# Reviewing a minibinder for bacterial inositol-phosphate phosphatase

A tryptophan on a β-strand marks this site on bacterial inositol-phosphate phosphatase. Around it lie a leucine-bearing loop and helices that mix nonpolar side chains with arginines.

Target sequence: MTAIDTEGVLELVREVGADLCAAFWRRAPLVDMDAVWTANDTLRCALAAQYPPIAWADGQLSEEYAQRGEYWIGDAIDGAVQFLRAIPQWCMSLTLMREGVPVFTVVYDAMHDELFHALWGHGAWYNGEPIRVSARQQQELVATRNLGPTSLQLAYVACGRLDAFWQDGADGYLSIGGTLLIQEAGGVATQADGRPYRLTSPSIVAAPPVLHASMLQRLQDRKAA

Starting binder, 63 residues: SMEGEVEKDGLTLSYEYDYDDKELYLGVKDEDGNSDNGYFIIPSEDEARELIEDFFKQYDIEL

This is the structural model for those sequences.
Amino acid sequence: MTAIDTEGVLELVREVGADLCAAFWRRAPLVDMDAVWTANDTLRCALAAQYPPIAWADGQLSEEYAQRGEYWIGDAIDGAVQFLRAIPQWCMSLTLMREGVPVFTVVYDAMHDELFHALWGHGAWYNGEPIRVSARQQQELVATRNLGPTSLQLAYVACGRLDAFWQDGADGYLSIGGTLLIQEAGGVATQADGRPYRLTSPSIVAAPPVLHASMLQRLQDRKAA
Amino acid sequence: SMEGEVEKDGLTLSYEYDYDDKELYLGVKDEDGNSDNGYFIIPSEDEARELIEDFFKQYDIEL
Repeated sequence: MTAIDTEGVLELVREVGADLCAAFWRRAPLVDMDAVWTANDTLRCALAAQYPPIAWADGQLSEEYAQRGEYWIGDAIDGAVQFLRAIPQWCMSLTLMREGVPVFTVVYDAMHDELFHALWGHGAWYNGEPIRVSARQQQELVATRNLGPTSLQLAYVACGRLDAFWQDGADGYLSIGGTLLIQEAGGVATQADGRPYRLTSPSIVAAPPVLHASMLQRLQDRKAA
Repeated sequence: SMEGEVEKDGLTLSYEYDYDDKELYLGVKDEDGNSDNGYFIIPSEDEARELIEDFFKQYDIEL
């Protein structure tokens, strides 16, 4: 397994994110994907140079292929709807996958300089401070200024700003890193049927453990109806 | 439940809040197939209403 300089990766993500922010503001309200393509390419090239054995996932992988080896899943933007419309609620995501599971993840809201990250077995972090999911059994929305893309919503669950989140739809490339954040923050993230979350999962339910169990029950009851 | 859908400038924004389940749905999609959505447990109807309003304001839509 290739050793990762996690602080170096965080620094790279911050630098690329700063460039994205500059491009975003320079081109508002007519933002386009050129800056996003450039940011993705910068991230890919830097990681390939520093970690030659680790591949870069360039799209959808078959389930069989996704369960093998070491590879990055990187996306300079989660929130294309927002980004293209000069709406600042978007983020970057980068996740290292090993043998089908996430082992390191970064979610970076460059517009607000909020860096969420986790390394498997080492906890979840927000701008250098440890984070935990909400301790509450009942849902309470911690104030949030936006309902941004999936990666941000999962990060907000991990840090307790949002008690719970669920989504119907197959978007594992954007969600898989967030599952590591939540797990390392003491929460639970699964498919709606309670099975482990995977890149091919059709849904995600993320919450503190007790709330997660009650959410699964509600979702199963709704599906049966 | 309160619910609604608004189309503006090639976007479709949707919401639904179930008073019994305390569950808020929010979603947006564009003409090219890009979308975001989510379900949230929001115990307070007032907070759910604020979230809906804030969500629409992100897209310059006044409810």

All structures and binding outcomes here are computational predictions, and none has been measured.

Initially, the binder's fourth strand makes backbone hydrogen bonds with target W166 and Q167, while its helix rests against target I87 and L147. The baseline is the best design so far, and each mutant is built from it and compared with it. Residues cited with numbers above 63 belong to the target.

## D32Y and Y39N

Binder loop residue D32 has no stable contact, while Y39, on strand 4, lies against target W166 and pairs with its backbone. Predicted binding is improved, and this mutant becomes the baseline.

Y32 now rests on target L84. N39 keeps the W166 contacts and adds a hydrogen bond to that residue's backbone. Either the added nonpolar burial or the new bond could explain the gain.

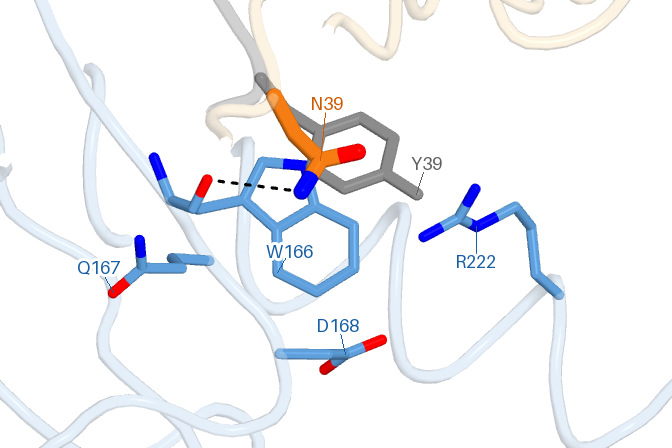
Y39N beside target W166 and Q167, with the old side chain gray, the new one orange and target residues blue. Dashes in these pictures mark polar contacts in a single prediction; a bond that most other predictions lack is treated as absent in the text.

## G38H and I41F

On binder strand 4, G38 grazes target F165 and W166, and I41 leans on R218. Predicted binding is essentially unchanged, so the baseline stays.

H38 reaches target L147 and hydrogen-bonds to Q153, while F41 settles among W166, M215, R218 and L219. Binder N39 loses its backbone pairing with W166, which may offset these additions.

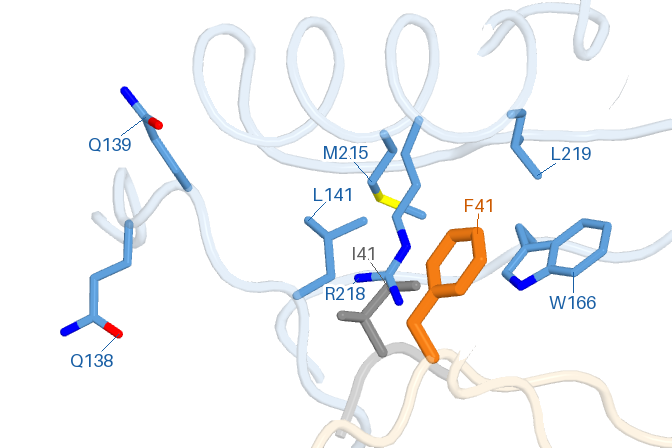
I41F among target W166, M215, R218 and L219.

## K22E, D36Q and Q58M

Binder K22, on strand 3, skims target R218. D36, on strand 4, hydrogen-bonds to Q82 near the like-charged D78, and helix residue Q58 brushes I87, Q89, N146 and L147. The mutant scores below the baseline and is dropped.

Q36 hydrogen-bonds to target D78 and meets P149, M58 rests on I87, and E22 remains peripheral. These reasonable-looking contacts do not explain the loss.

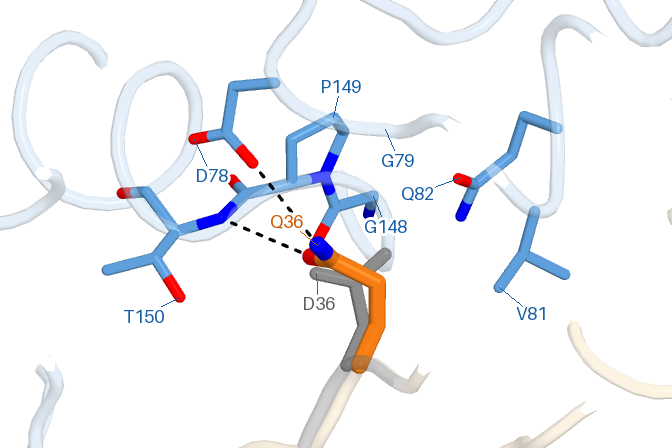
D36Q near target D78, Q82 and P149.

## N37W, F40L and Q58Y

On strand 4, binder N37 bonds through its backbone to target Q167, and F40 contacts L147, L162 and F165. Q58 sits loosely by I87. The calculation strongly disfavors the combination.

No reliable binding arrangement emerges. Tryptophan may crowd the strand, or leucine may underfill the space F40 leaves, but neither effect is isolated.

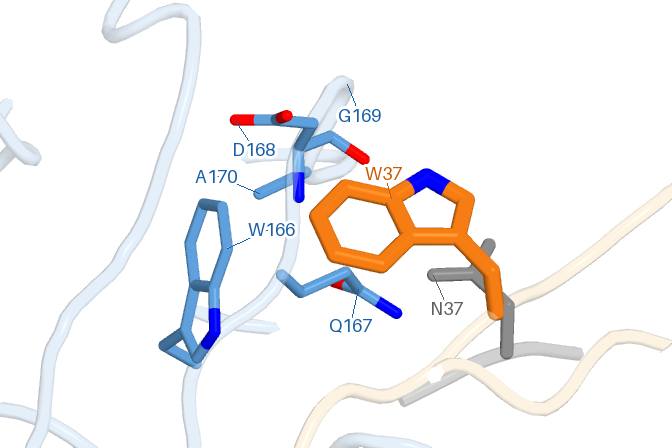
N37W overlaid on the earlier pose, near target W166, Q167 and D168.

## D36L, Q58N and Y59F

Binder D36 and helix residue Y59 both hydrogen-bond to target Q82. Y59 also lies against I87, which Q58 only brushes. Predicted binding is much weaker.

The binder cannot be placed with confidence. Neither leucine nor phenylalanine has a hydrogen-bonding side chain, so leaving Q82 without these partners is a plausible cause.

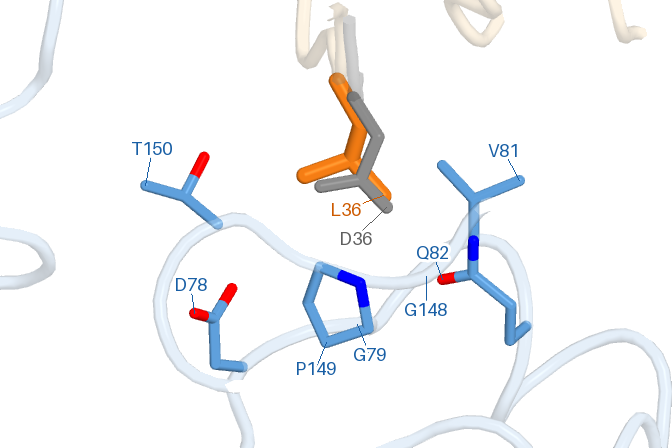
D36L overlaid on the earlier pose, beside target D78, Q82 and P149.

## D9E and D30S

The backbone of binder loop residue D9 bonds to target R85, and D30, on strand 3, lightly touches V81 and L84. The pair is predicted to be damaging.

Its pose is uncertain, so contacts offer no explanation. The aspartates might help shape the binder locally.

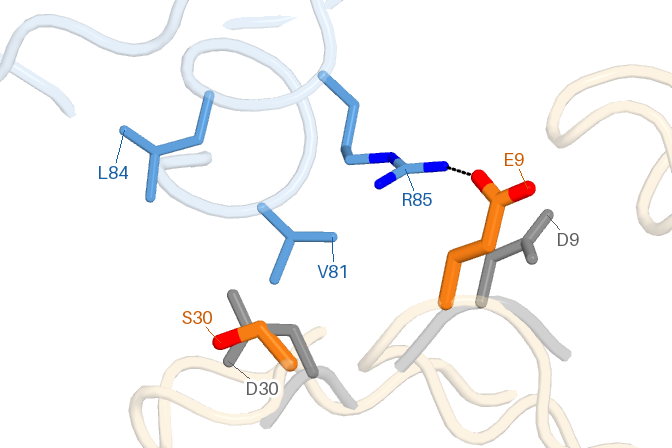
D9E and D30S near target V81, L84 and R85.

## V28L and I41R

Binder V28, on strand 3, sits against target V81, and I41 against R218. Predicted binding is reduced.

No dependable pose results. Arginine would bring positive charge near R218, and leucine may be too bulky beside V81.

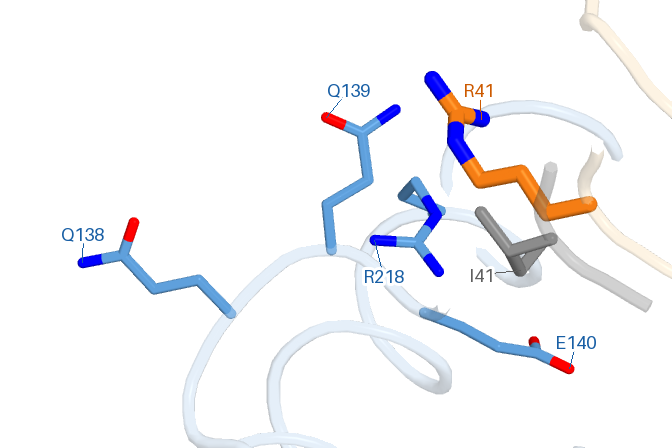
I41R near target Q139, E140 and R218.

## I41T and Q58Y

Binder I41 contacts target R218, while Q58 grazes I87 and its surroundings. This mutant also scores below the baseline.

Its placement is unresolved. Threonine offers less nonpolar surface and tyrosine needs more room, so either could be responsible.

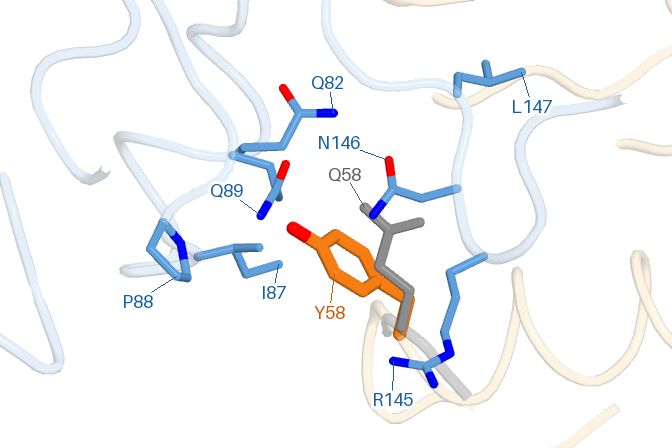
Q58Y near target I87, Q89 and N146.

## D30L, D36W and F55A

Binder D30 skims target V81 and L84, D36 bonds to Q82, and helix residue F55 covers L147. Predicted binding is sharply reduced.

There is no trustworthy pose to inspect. Alanine probably gives up the L147 packing, although a bulky W36 or the change at position 30 could also contribute.

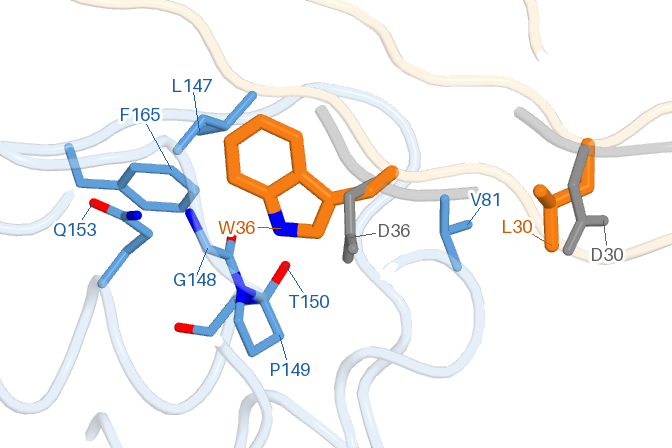
D36W and D30L overlaid on the earlier pose, near target V81, L147 and P149.

## D9L and D54K

Binder D9 makes its backbone bond to target R85, whereas helix residue D54 has no lasting contact. The calculation disfavors the pair.

L9 only grazes R85, and K54 scarcely reaches T144 and R145. Binder I42 gains contact with L141 as I41 leaves R218. The lost R85 bond may matter, as may placing lysine near R145.

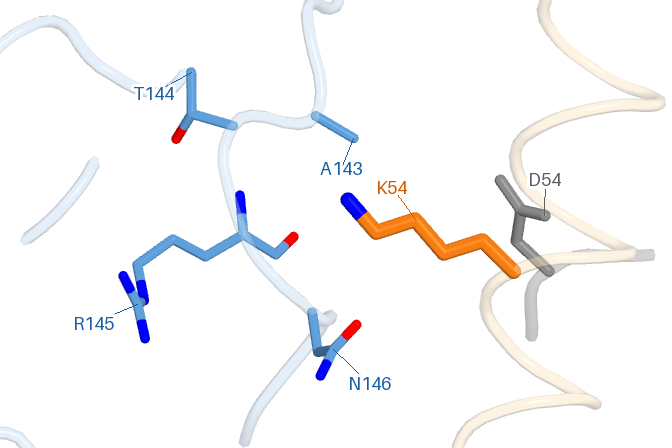
D54K beside target T144 and R145.

## G38H, I41F and Q58M

Binder G38 and Q58 touch the target only lightly, near W166 and I87 respectively, and I41 rests on R218. Predicted binding is much stronger, and all three mutations enter the baseline.

The pose shifts. H38 engages target L147 and Q153, and M58 lies against I87 and Q89. F41 nestles among W166, M215, R218 and L219, with its backbone bonded to R145. Binder N39 trades its W166 backbone pairing for contact with Q167 and a bond to the D168 backbone, while F40 gains R145.

G38H and I41F alone are neutral on the same baseline, so Q58M makes the difference here. Its flexible nonpolar chain may settle the helix in a way that suits H38 and F41. The benefit appears to depend on context, since Q58M with K22E and D36Q is disfavored.

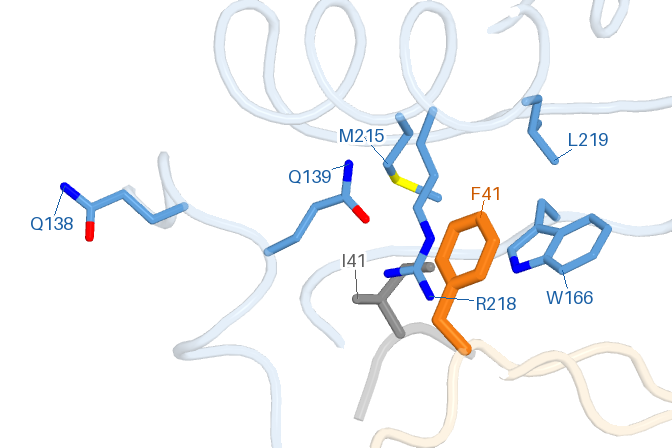
I41F with target W166, M215, R218 and L219.

## E23W, D36L and M58Y

Binder E23, on strand 3, contacts target W166 and forms a salt bridge with R222. D36 bonds to Q82, and M58 meets I87 and Q89. The mutant scores far below the new baseline.

The pose becomes uncertain, and losing the salt bridge and Q82 bond is a likely cost. Every mutant containing L36 or Y58 is disfavored, though neither appears alone.

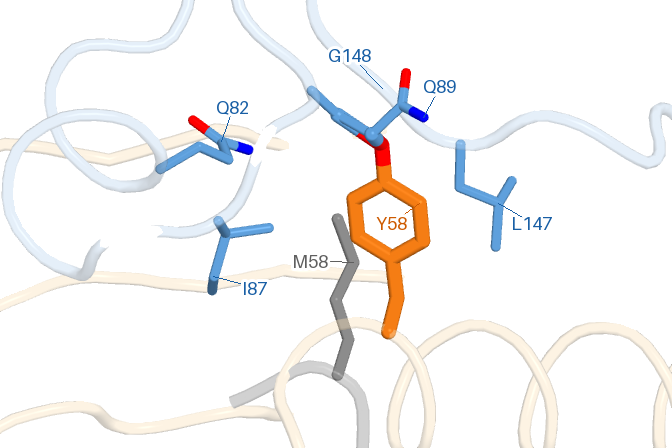
M58Y near target Q82, I87 and Q89.

## T12I and D36Q

Binder T12, on strand 2, has no regular target partner, while D36 bonds to Q82. The pair is predicted to be advantageous and is carried forward.

I12 stays out of the interface, and Q36 only brushes target D78, Q82, G148, P149, T150 and Q167. No firm new contact explains the gain. Removing negative charge near D78 may help, or isoleucine may stabilize its strand. The earlier loss with D36Q cautions against crediting it alone.

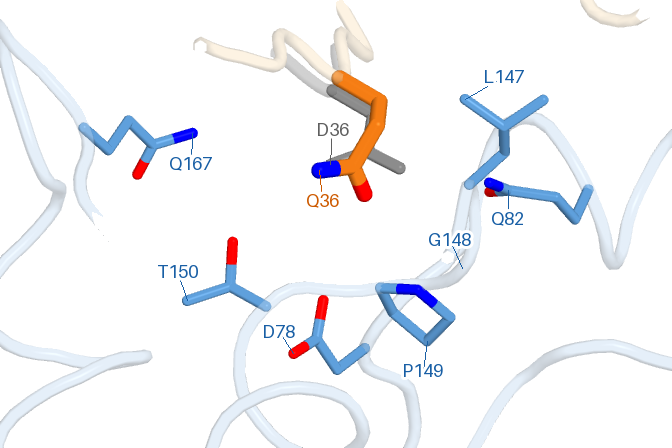
D36Q among target D78, Q82, P149 and Q167.

## D21R and F40Q

Binder loop residue D21 bonds through its backbone to target R218, and F40 lies against R145 and L147. These mutations are predicted to be highly damaging.

R21 keeps that bond and adds one to the R222 backbone, but brings like charges together. Q40 turns to T144, and binder I42 loses R145. Repulsion and lost nonpolar packing probably outweigh the new hydrogen bonds.

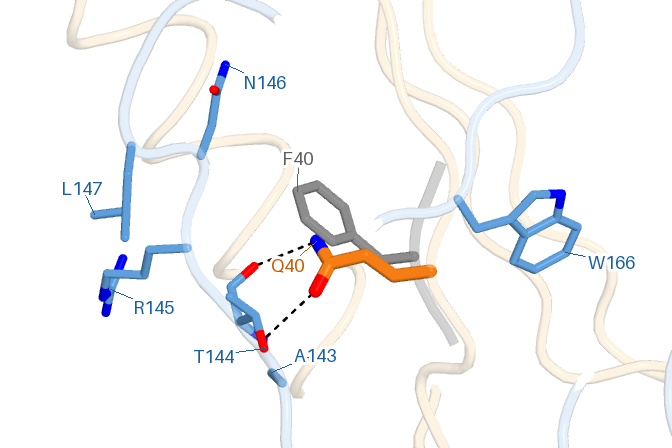
F40Q near target T144, R145 and L147.

## E23N, D30T and L51R

Binder E23 pairs with target R222 and touches W166, D30 grazes V81 and L84, and helix residue L51 rests on R145 and L147. Predicted binding is far weaker.

No clear pose remains. Asparagine cannot keep the salt bridge, and R51 would put positive charge beside R145, so both are plausible liabilities.

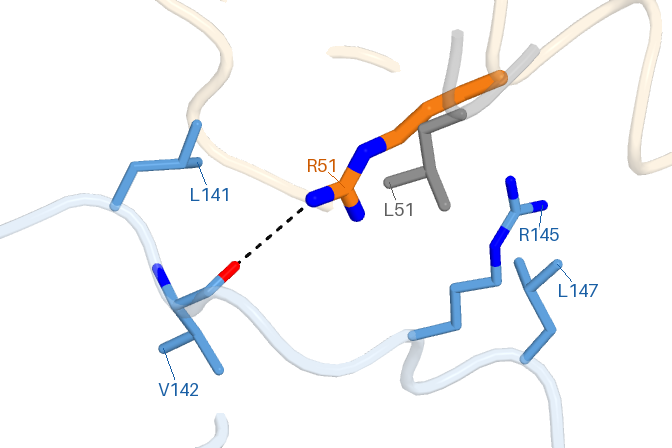
L51R beside target L141, R145 and L147.

## H38S, N39F and M58E

Binder H38 engages target L147 and Q153, N39 contacts W166, Q167 and the D168 backbone, and M58 leans on I87. The calculation heavily disfavors this mutant.

The binder adopts a different pose. S38 keeps Q153 but meets L162, F39 pairs with the D163 and A164 backbone, and E58 moves to N146 and L147. The new strand pairing apparently fails to replace the earlier packing.

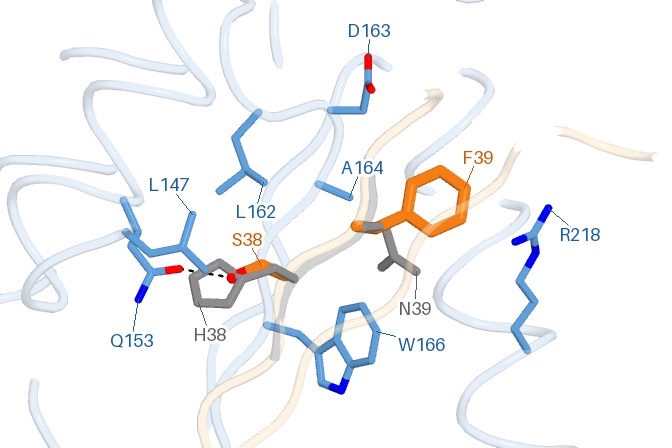
N39F and H38S near target Q153, D163 and A164, with the old binder overlaid on the new pose.

## F41I and S44T

Binder F41 contacts target W166, M215, R218 and L219, while loop residue S44 has no stable partner. The mutant scores below the baseline and is set aside.

I41 retains W166 and R218 but misses M215 and L219, and T44 gains nothing. Isoleucine's shorter reach is the likelier cause, although it is not isolated.

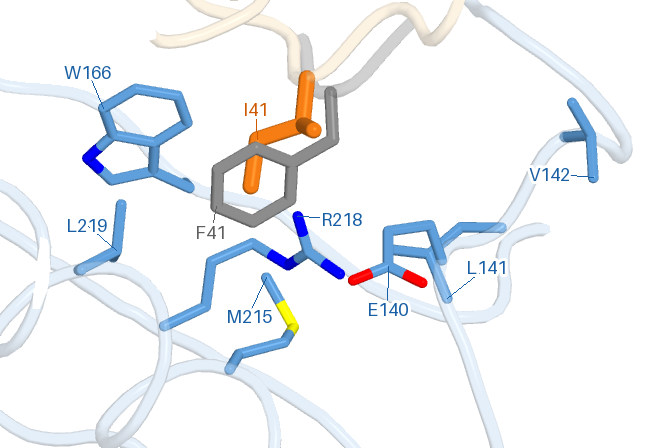
F41I near target W166, M215, R218 and L219.

## The best design and what the target favors

The best design carries T12I, D32Y, D36Q, G38H, Y39N, I41F and Q58M. It scores far above the start, with a confidently predicted interface.

Final sequence: SMEGEVEKDGLILSYEYDYDDKELYLGVKDEYGNSQNHNFFIPSEDEARELIEDFFKMYDIEL

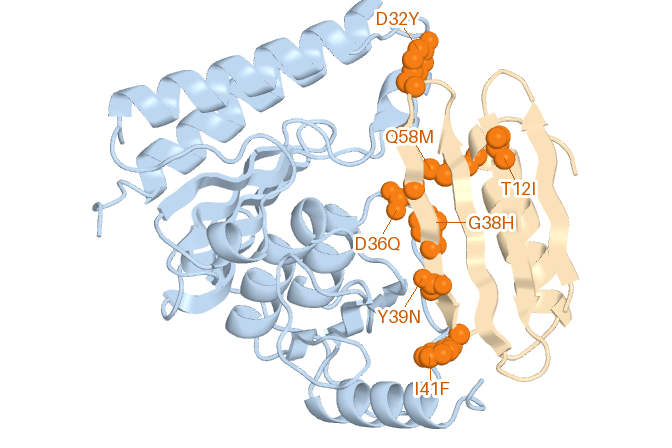
The final complex, with the target pale blue, the binder pale orange and side chains that differ from the start as orange spheres.

The predictions favor a binder strand running along target W166 and Q167, with both polar and aromatic side chains. Binder H38 reaches Q153 and L147, N39 bonds to the D168 backbone, and F41 extends to M215 and L219. H38 and F41 pay off when joined by a flexible nonpolar M58 against target I87.

They also favor keeping binder F40, L51 and F55 as a hydrophobic cover for target L147, and V28 against V81. At the edges, the favored design has an acidic E23 for target R222, a Y59 hydroxyl for Q82, an aromatic Y32 on L84 and the D9 backbone on R85. Neutral, polar glutamine suits binder position 36 in this setting.

The calculation disfavors mutants that strip packing from L147, add positive charge near target arginines, put leucine or tryptophan at binder position 36, or put tyrosine at 58. Because these mutations all come in combinations, each individual preference remains an inference.